# Antibody substitutions against an Amphi-Trp domain-containing protein

Target, an Amphi-Trp domain-containing protein (possibly one domain of it): MNADTLQTELEDAGELMVTVEGIDKPLELHIHDTEIGSEKITLELVDGELVFDLDSVAAYWKHQHSLDDYGL

Starting antibody Fv, with heavy (HC) and light (LC) chains each numbered sequentially: VH: EVKLVESGGGLVQPGGSLSLSCAASGFTFSRILITWVRQPPGKALEWLALIKSRSNGETTEYSASVKGRFTISRDNSQSILYLQMNALRAEDSATYYCTRYGAGVPGLAYWGQGTTLTVSS VL: DIQMTQSPASLSVSVGETVTITCRATKNDRYELAWYQQKQGRSPQLLVYAADKLEDGVPSRFSGSGSGTQFSLRINSLQSEDFGNYYCQHDNYYQGTFGGGTKLEIK

All structures and binding outcomes here are computed predictions about the interface, untested by experiment.

## Trial 1

Q: What follows from changing HC glycine 104 to proline and LC arginine 30 to glutamate?

A: Predicted binding is reduced, so the starting design remains the parent, the best so far. Its Gly104 (CDR-H3) makes a backbone hydrogen bond to target Asp33, and Arg30 (CDR-L1) touches target Ala13. The variant cannot be placed reliably. Proline may disrupt the backbone bond, but either substitution could be responsible.

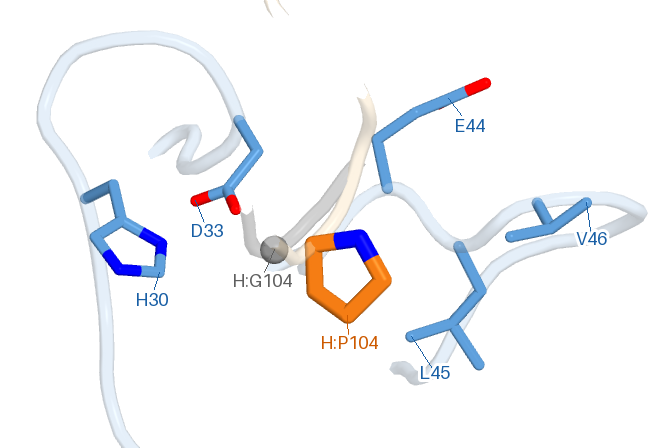
HC glycine 104 to proline near target Asp33 and Glu44, with the old residue gray, the new orange and the target blue. Only one of the repeated predictions is pictured each time, with dashes for its possible hydrogen bonds; some don't hold up in repeat predictions, and the text doesn't count them.

## Trial 2

Q: What if HC glycine 104 to proline accompanies LC tyrosine 93 to glycine?

A: This pair is predicted to bind worse and is dropped. Its position on the target is uncertain. Besides altering Gly104, it removes a CDR-L3 ring that lies against target Gly14, His30, Ile31 and His32, a surface glycine cannot cover.

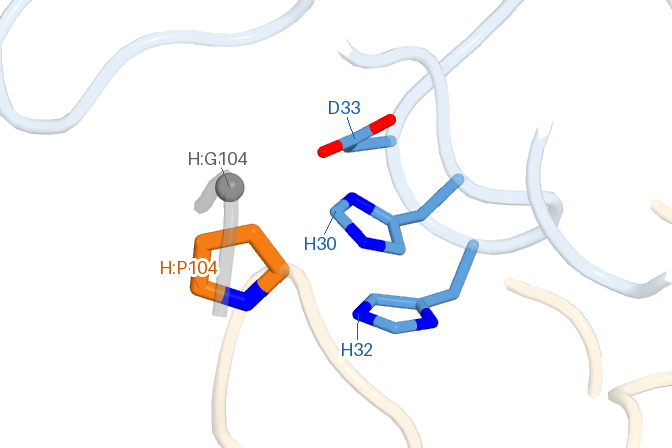
HC glycine 104 to proline, with target His30, His32 and Asp33.

## Trial 3

Q: How does HC isoleucine 32 to threonine, in CDR-H1, fare?

A: It is a better predicted binder and becomes the parent. Isoleucine only grazes target His32 and Glu44, and the smaller, polar threonine has no consistent contact. Meanwhile, LC Tyr93 gains a hydrogen bond to target His32, suggesting an indirect benefit.

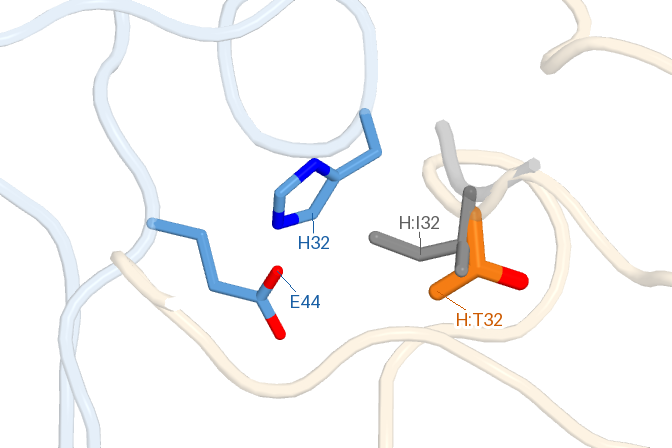
HC isoleucine 32 to threonine, with target His32 and Glu44.

## Trial 4

Q: What comes of HC asparagine 56 to glutamine with LC aspartate 52 to phenylalanine?

A: Predicted binding is essentially unchanged, and the parent stays. In CDR-H2, glutamine keeps the hydrogen bond to the backbone of target Ile31 but loses the one to target Gln7. In CDR-L2, phenylalanine reaches target Tyr70, whereas aspartate has no regular partner. Loss and gain may cancel.

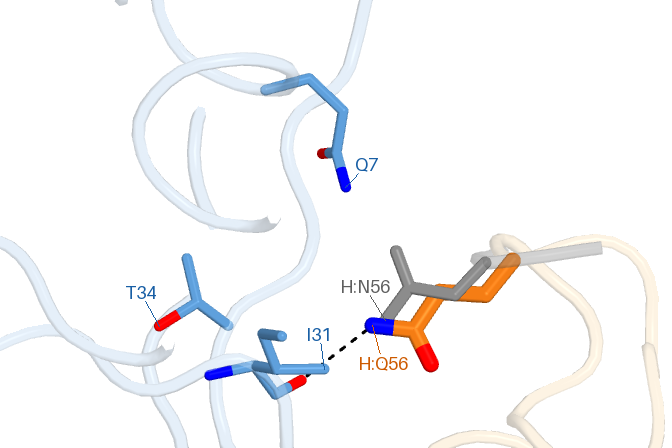
HC asparagine 56 to glutamine, with target Gln7, Ile31 and Thr34.

## Trial 5

Q: What does HC tyrosine 101 to tryptophan do in CDR-H3?

A: The variant is predicted to bind worse and is set aside. Both rings rest against target His32, so the contacts do not explain the difference.

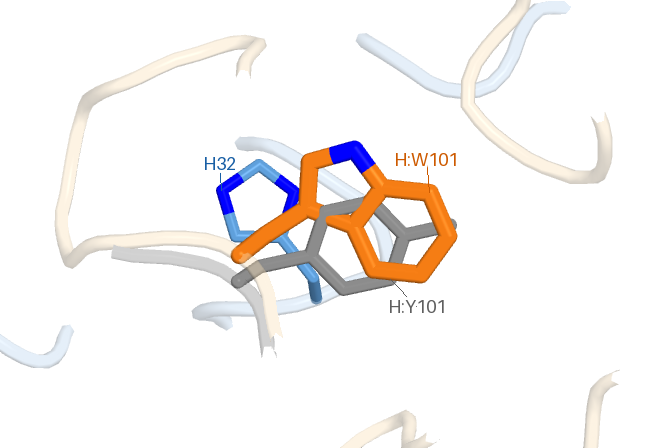
HC tyrosine 101 to tryptophan, with target His32.

## Trial 6

Q: How does LC alanine 50 to tryptophan, in CDR-L2, compare with the parent?

A: It is a far poorer predicted binder, so alanine stays. Alanine just brushes target His65, and with tryptophan no dependable complex emerges. There may be too little room for a double ring.

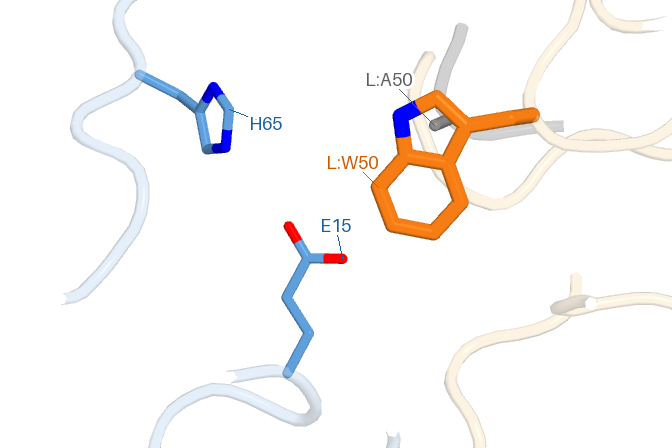
LC alanine 50 to tryptophan, with target Glu15 and His65.

## Trial 7

Q: What is the effect of HC alanine 103 to isoleucine, in CDR-H3?

A: Predicted binding is reduced, and the parent stands. Both residues lie against target Glu44, Leu45 and Val46. The larger, branched side chain finds no new partner and perhaps fits this patch less comfortably.

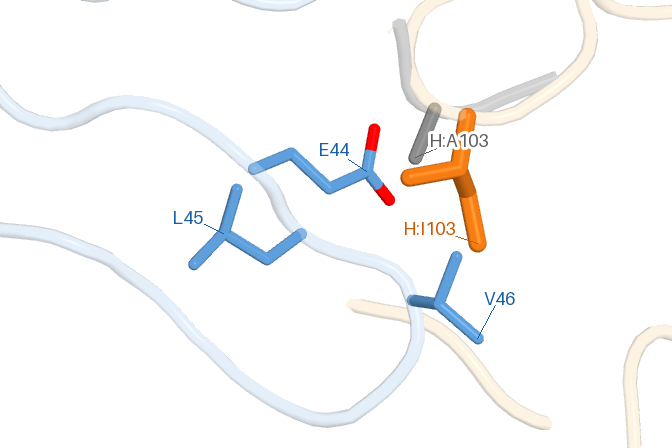
HC alanine 103 to isoleucine, with target Glu44, Leu45 and Val46.

## Trial 8

Q: What happens on changing HC tyrosine 101 to arginine?

A: Predicted binding is greatly reduced, so tyrosine stays. A ring that rests on target His32 gives way to a flexible, charged chain, and the antibody cannot be positioned with confidence. That ring contact may help seat CDR-H3.

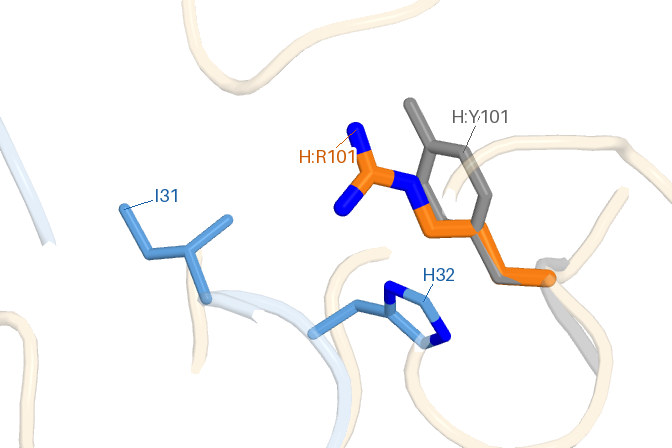
HC tyrosine 101 to arginine, overlaid on the parent's pose, with target Ile31 and His32.

## Trial 9

Q: What about HC tyrosine 101 to phenylalanine with LC tyrosine 93 to methionine?

A: The result is a poorer predicted binder and is discarded. In the parent, both tyrosines touch target His32, and LC Tyr93 also hydrogen bonds to it. Losing two hydroxyls and one ring could matter, but the new geometry is uncertain and the effects cannot be separated.

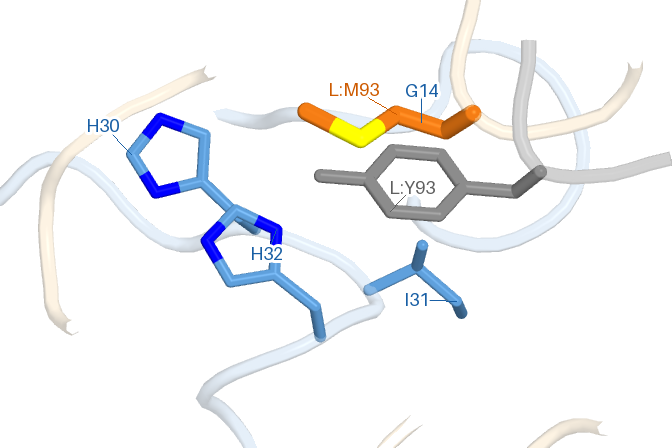
LC tyrosine 93 to methionine, with target Gly14, His30, Ile31 and His32.

## Trial 10

Q: How do LC alanine 50 to isoleucine and LC tyrosine 93 to aspartate fare together?

A: The variant is predicted to bind far worse, and neither is kept. No trustworthy arrangement emerges. Isoleucine may crowd the spot near target His65, while aspartate brings negative charge to an acidic target and removes the ring covering target Gly14, Ile31 and His32.

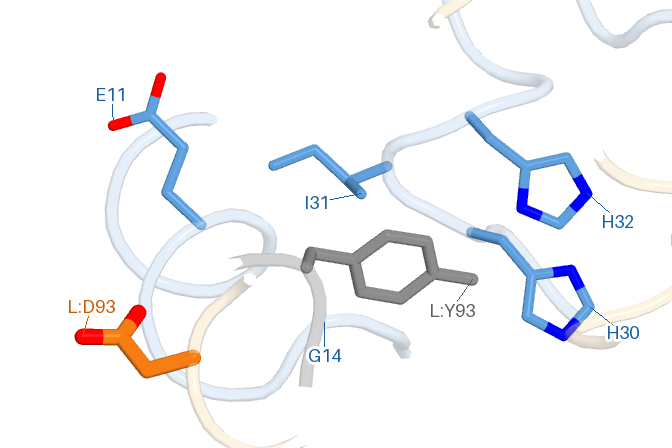
LC tyrosine 93 to aspartate, overlaid on the parent's pose, with target Glu11, Gly14, Ile31 and His32.

## Trial 11

Q: What results from HC leucine 33 to tryptophan with HC alanine 103 to proline?

A: Predicted binding is improved, and both enter the parent. In CDR-H1, leucine touches target His32, while the broader tryptophan also covers target Ile31. Proline retains alanine's contacts with target Glu44, Leu45 and Val46 and may stiffen the loop. HC Thr28 gains a hydrogen bond to target Glu49, although those from HC Asn56 to target Ile31, and from HC Gly102 and LC Tyr93 to target His32, disappear. Neither substitution can be credited alone.

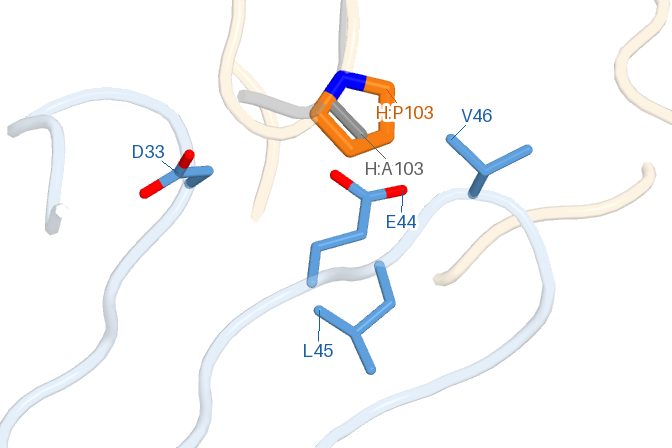
HC alanine 103 to proline, with target Asp33, Glu44, Leu45 and Val46.

## Trial 12

Q: What does LC tyrosine 31 to histidine do in CDR-L1?

A: Predicted binding stays about level, and the parent is retained. Histidine gives up tyrosine's contacts with target His65, Ser66 and Leu67, while HC Pro106 settles against target His30. Either that compensates, or the lost patch contributes little.

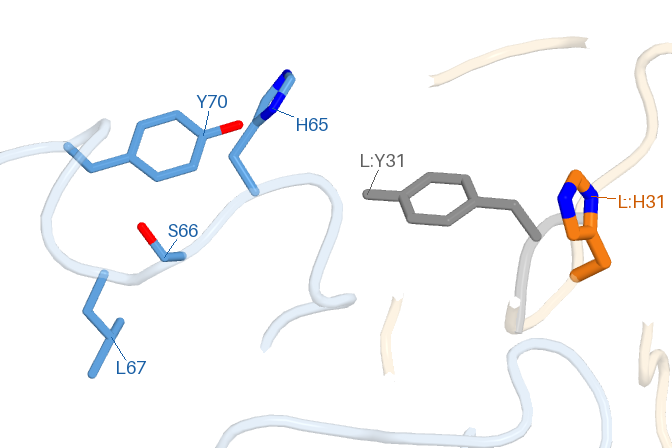
LC tyrosine 31 to histidine, with target His65, Ser66, Leu67 and Tyr70.

## Trial 13

Q: What follows from HC valine 105 to leucine with LC arginine 30 to asparagine?

A: This design is predicted to bind worse and is dropped. Leucine preserves the CDR-H3 backbone hydrogen bond to target His32. Asparagine, perhaps too short, loses arginine's hydrogen bond to the backbone of target Ala13 and only skims target Asp12 and Ala13. The antibody also shifts, and LC Tyr31 leaves target His65. Either substitution could contribute.

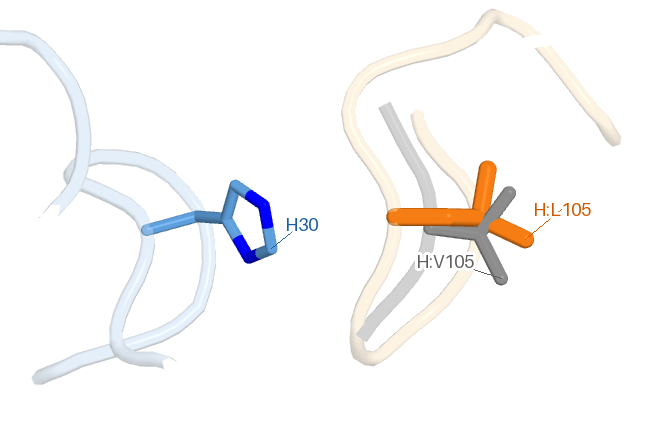
HC valine 105 to leucine, with target His30.

## Trial 14

Q: How does HC arginine 31 to histidine fare with HC proline 103 to tryptophan?

A: Predicted binding is reduced, so the parent stands. Arginine, in CDR-H1, forms salt bridges with target Glu35 and Glu49, whereas the mostly neutral histidine hydrogen bonds to target Glu44 and Glu49. Tryptophan touches the same residues as proline. The antibody moves, breaking the links from HC Arg100 to target Glu44 and from HC Thr28 to target Glu49. Lost charge pairing and added bulk are both plausible causes.

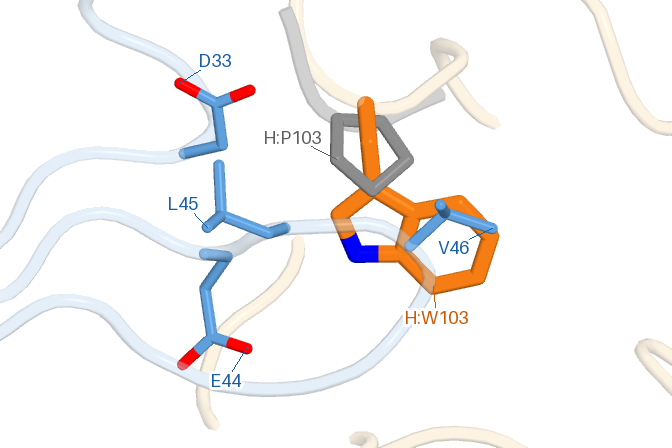
HC proline 103 to tryptophan, with target Asp33, Glu44, Leu45 and Val46.

## Trial 15

Q: What comes of HC glycine 107 to alanine with LC glutamate 32 to tyrosine?

A: The variant is a far better predicted binder and becomes the parent. In CDR-L1, glutamate sits near the similarly negative target Glu15. Tyrosine instead hydrogen bonds to that residue and nestles against it and target Leu72. The antibody resettles: HC Gly102 and LC Tyr93 regain their bonds to target His32, HC Pro106 meets target His30, and LC Tyr31 leaves target His65. Relief of repulsion is a likely explanation. HC position 107 has no lasting contact before or after, but alanine might help by shaping CDR-H3.

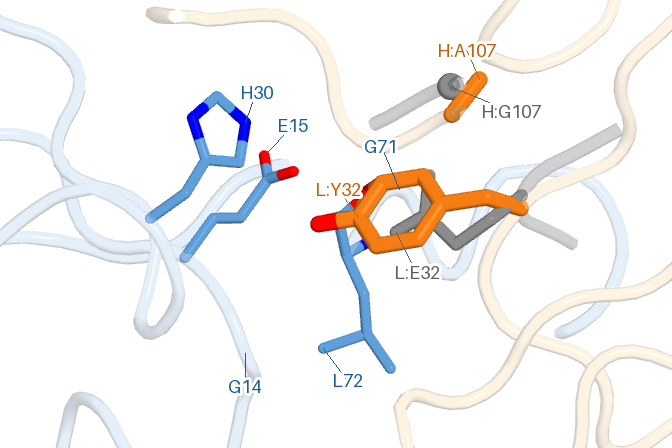
LC glutamate 32 to tyrosine and HC glycine 107 to alanine, with target Glu15, His30 and Leu72.

## Trial 16

Q: What about HC proline 106 to alanine with LC arginine 30 to phenylalanine?

A: Predicted binding is sharply reduced, and both are rejected. Proline sits against target His30, which alanine only grazes. Phenylalanine reaches target His65, whereas arginine has no stable partner in this parent. In the altered orientation, LC Tyr31 and Tyr32 gain contacts, but HC Gly102 and LC Tyr93 lose their hydrogen bonds to target His32. The new contacts apparently cannot replace the old.

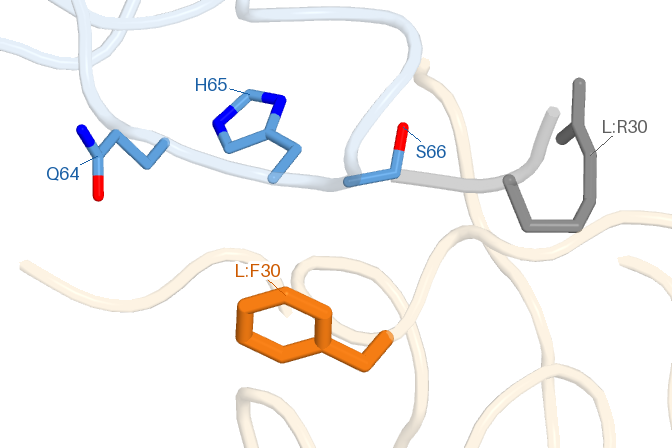
LC arginine 30 to phenylalanine, with the parent overlaid on the new pose, beside target Gln64, His65 and Ser66.

## Trial 17

Q: What happens with LC asparagine 28 to isoleucine and LC tyrosine 93 to asparagine?

A: The pair is predicted to bind much worse and is discarded. Position 28, in CDR-L1, has no persistent contact either way. Asn93 loses tyrosine's hold on target Gly14, Ile31 and His32. The antibody repositions, gaining some contacts, but packing is lost between HC Pro103 and target Val46, HC Pro106 and target His30, and LC Tyr32 and target Glu15. The missing ring is a plausible cause, though not tested alone.

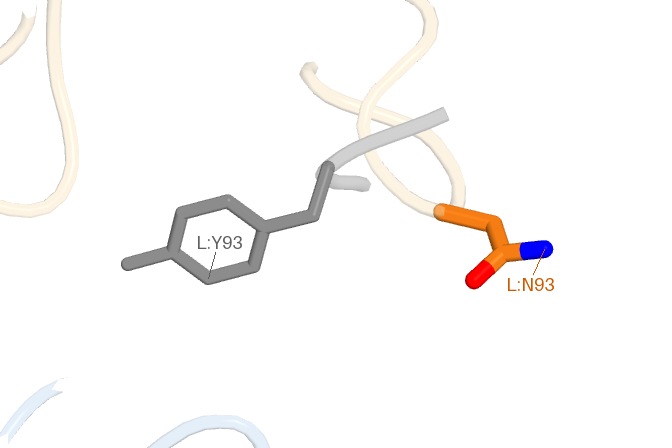
LC tyrosine 93 to asparagine, with the parent overlaid on the new pose and no target residues drawn.

## Trial 18

Q: What results from HC serine 55 to arginine with HC glycine 102 to asparagine?

A: This is a much poorer predicted binder, so the parent stays. Position 55 (CDR-H2) still touches target Glu35, and position 102 (CDR-H3) keeps its backbone bond to target His32. However, the antibody shifts, and HC Thr28, Arg31 and Arg100 lose their bonds to target Glu49, Glu35 and Glu44, respectively. Extra bulk at either position may displace this network.

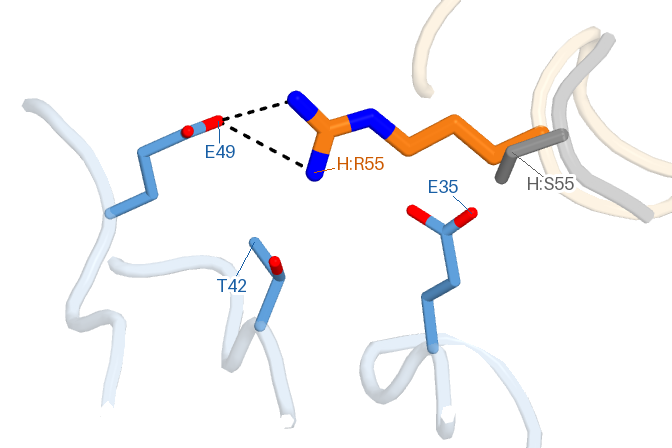
HC serine 55 to arginine, with the parent overlaid on the new pose, beside target Glu35, Thr42 and Glu49.

## The resulting design and what the target wants

The best design overall comes from trial 15: VH: EVKLVESGGGLVQPGGSLSLSCAASGFTFSRTWITWVRQPPGKALEWLALIKSRSNGETTEYSASVKGRFTISRDNSQSILYLQMNALRAEDSATYYCTRYGPGVPALAYWGQGTTLTVSS VL: DIQMTQSPASLSVSVGETVTITCRATKNDRYYLAWYQQKQGRSPQLLVYAADKLEDGVPSRFSGSGSGTQFSLRINSLQSEDFGNYYCQHDNYYQGTFGGGTKLEIK

It is predicted to bind far better than the start, with a confidently modelled interface. Its HC carries isoleucine 32 to threonine, leucine 33 to tryptophan, alanine 103 to proline and glycine 107 to alanine, and its LC carries glutamate 32 to tyrosine.

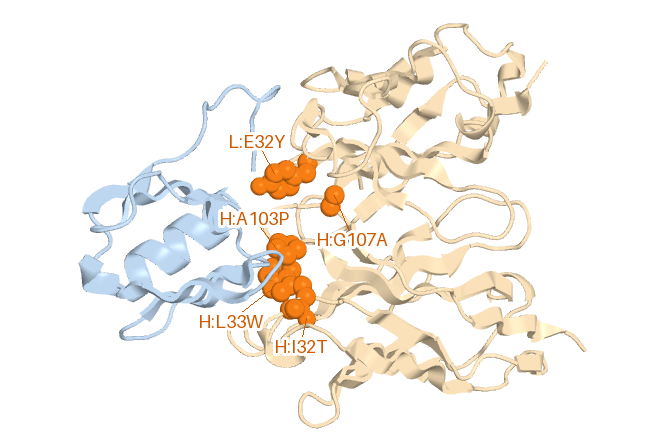
The whole final complex, with the target pale blue, the binder pale orange and the substituted side chains as orange spheres.

The predictions favor aromatic rings around target His32, supplied by HC Trp33, HC Tyr101 and LC Tyr93. They also favor compact CDR-H3 residues: HC Gly102, Gly104 and Val105 offer backbone hydrogen bonds to target His32 and Asp33, while HC Pro103 covers target Glu44 to Val46 and HC Pro106 meets target His30.

The target's acidic residues appear to want positive or neutral hydrogen-bonding partners. HC Arg31 pairs with target Glu35 and Glu49, HC Thr28 with target Glu49, HC Arg100 with target Glu44, and LC Tyr32 with target Glu15.

The predictions argue against replacing HC Tyr101 or adding bulky side chains at HC 103 or LC 50. With less certainty, since the evidence comes from paired substitutions, they also disfavor negative charge beside target Glu15, proline at HC 104, and the loss of HC Arg31, HC Pro106 or LC Tyr93.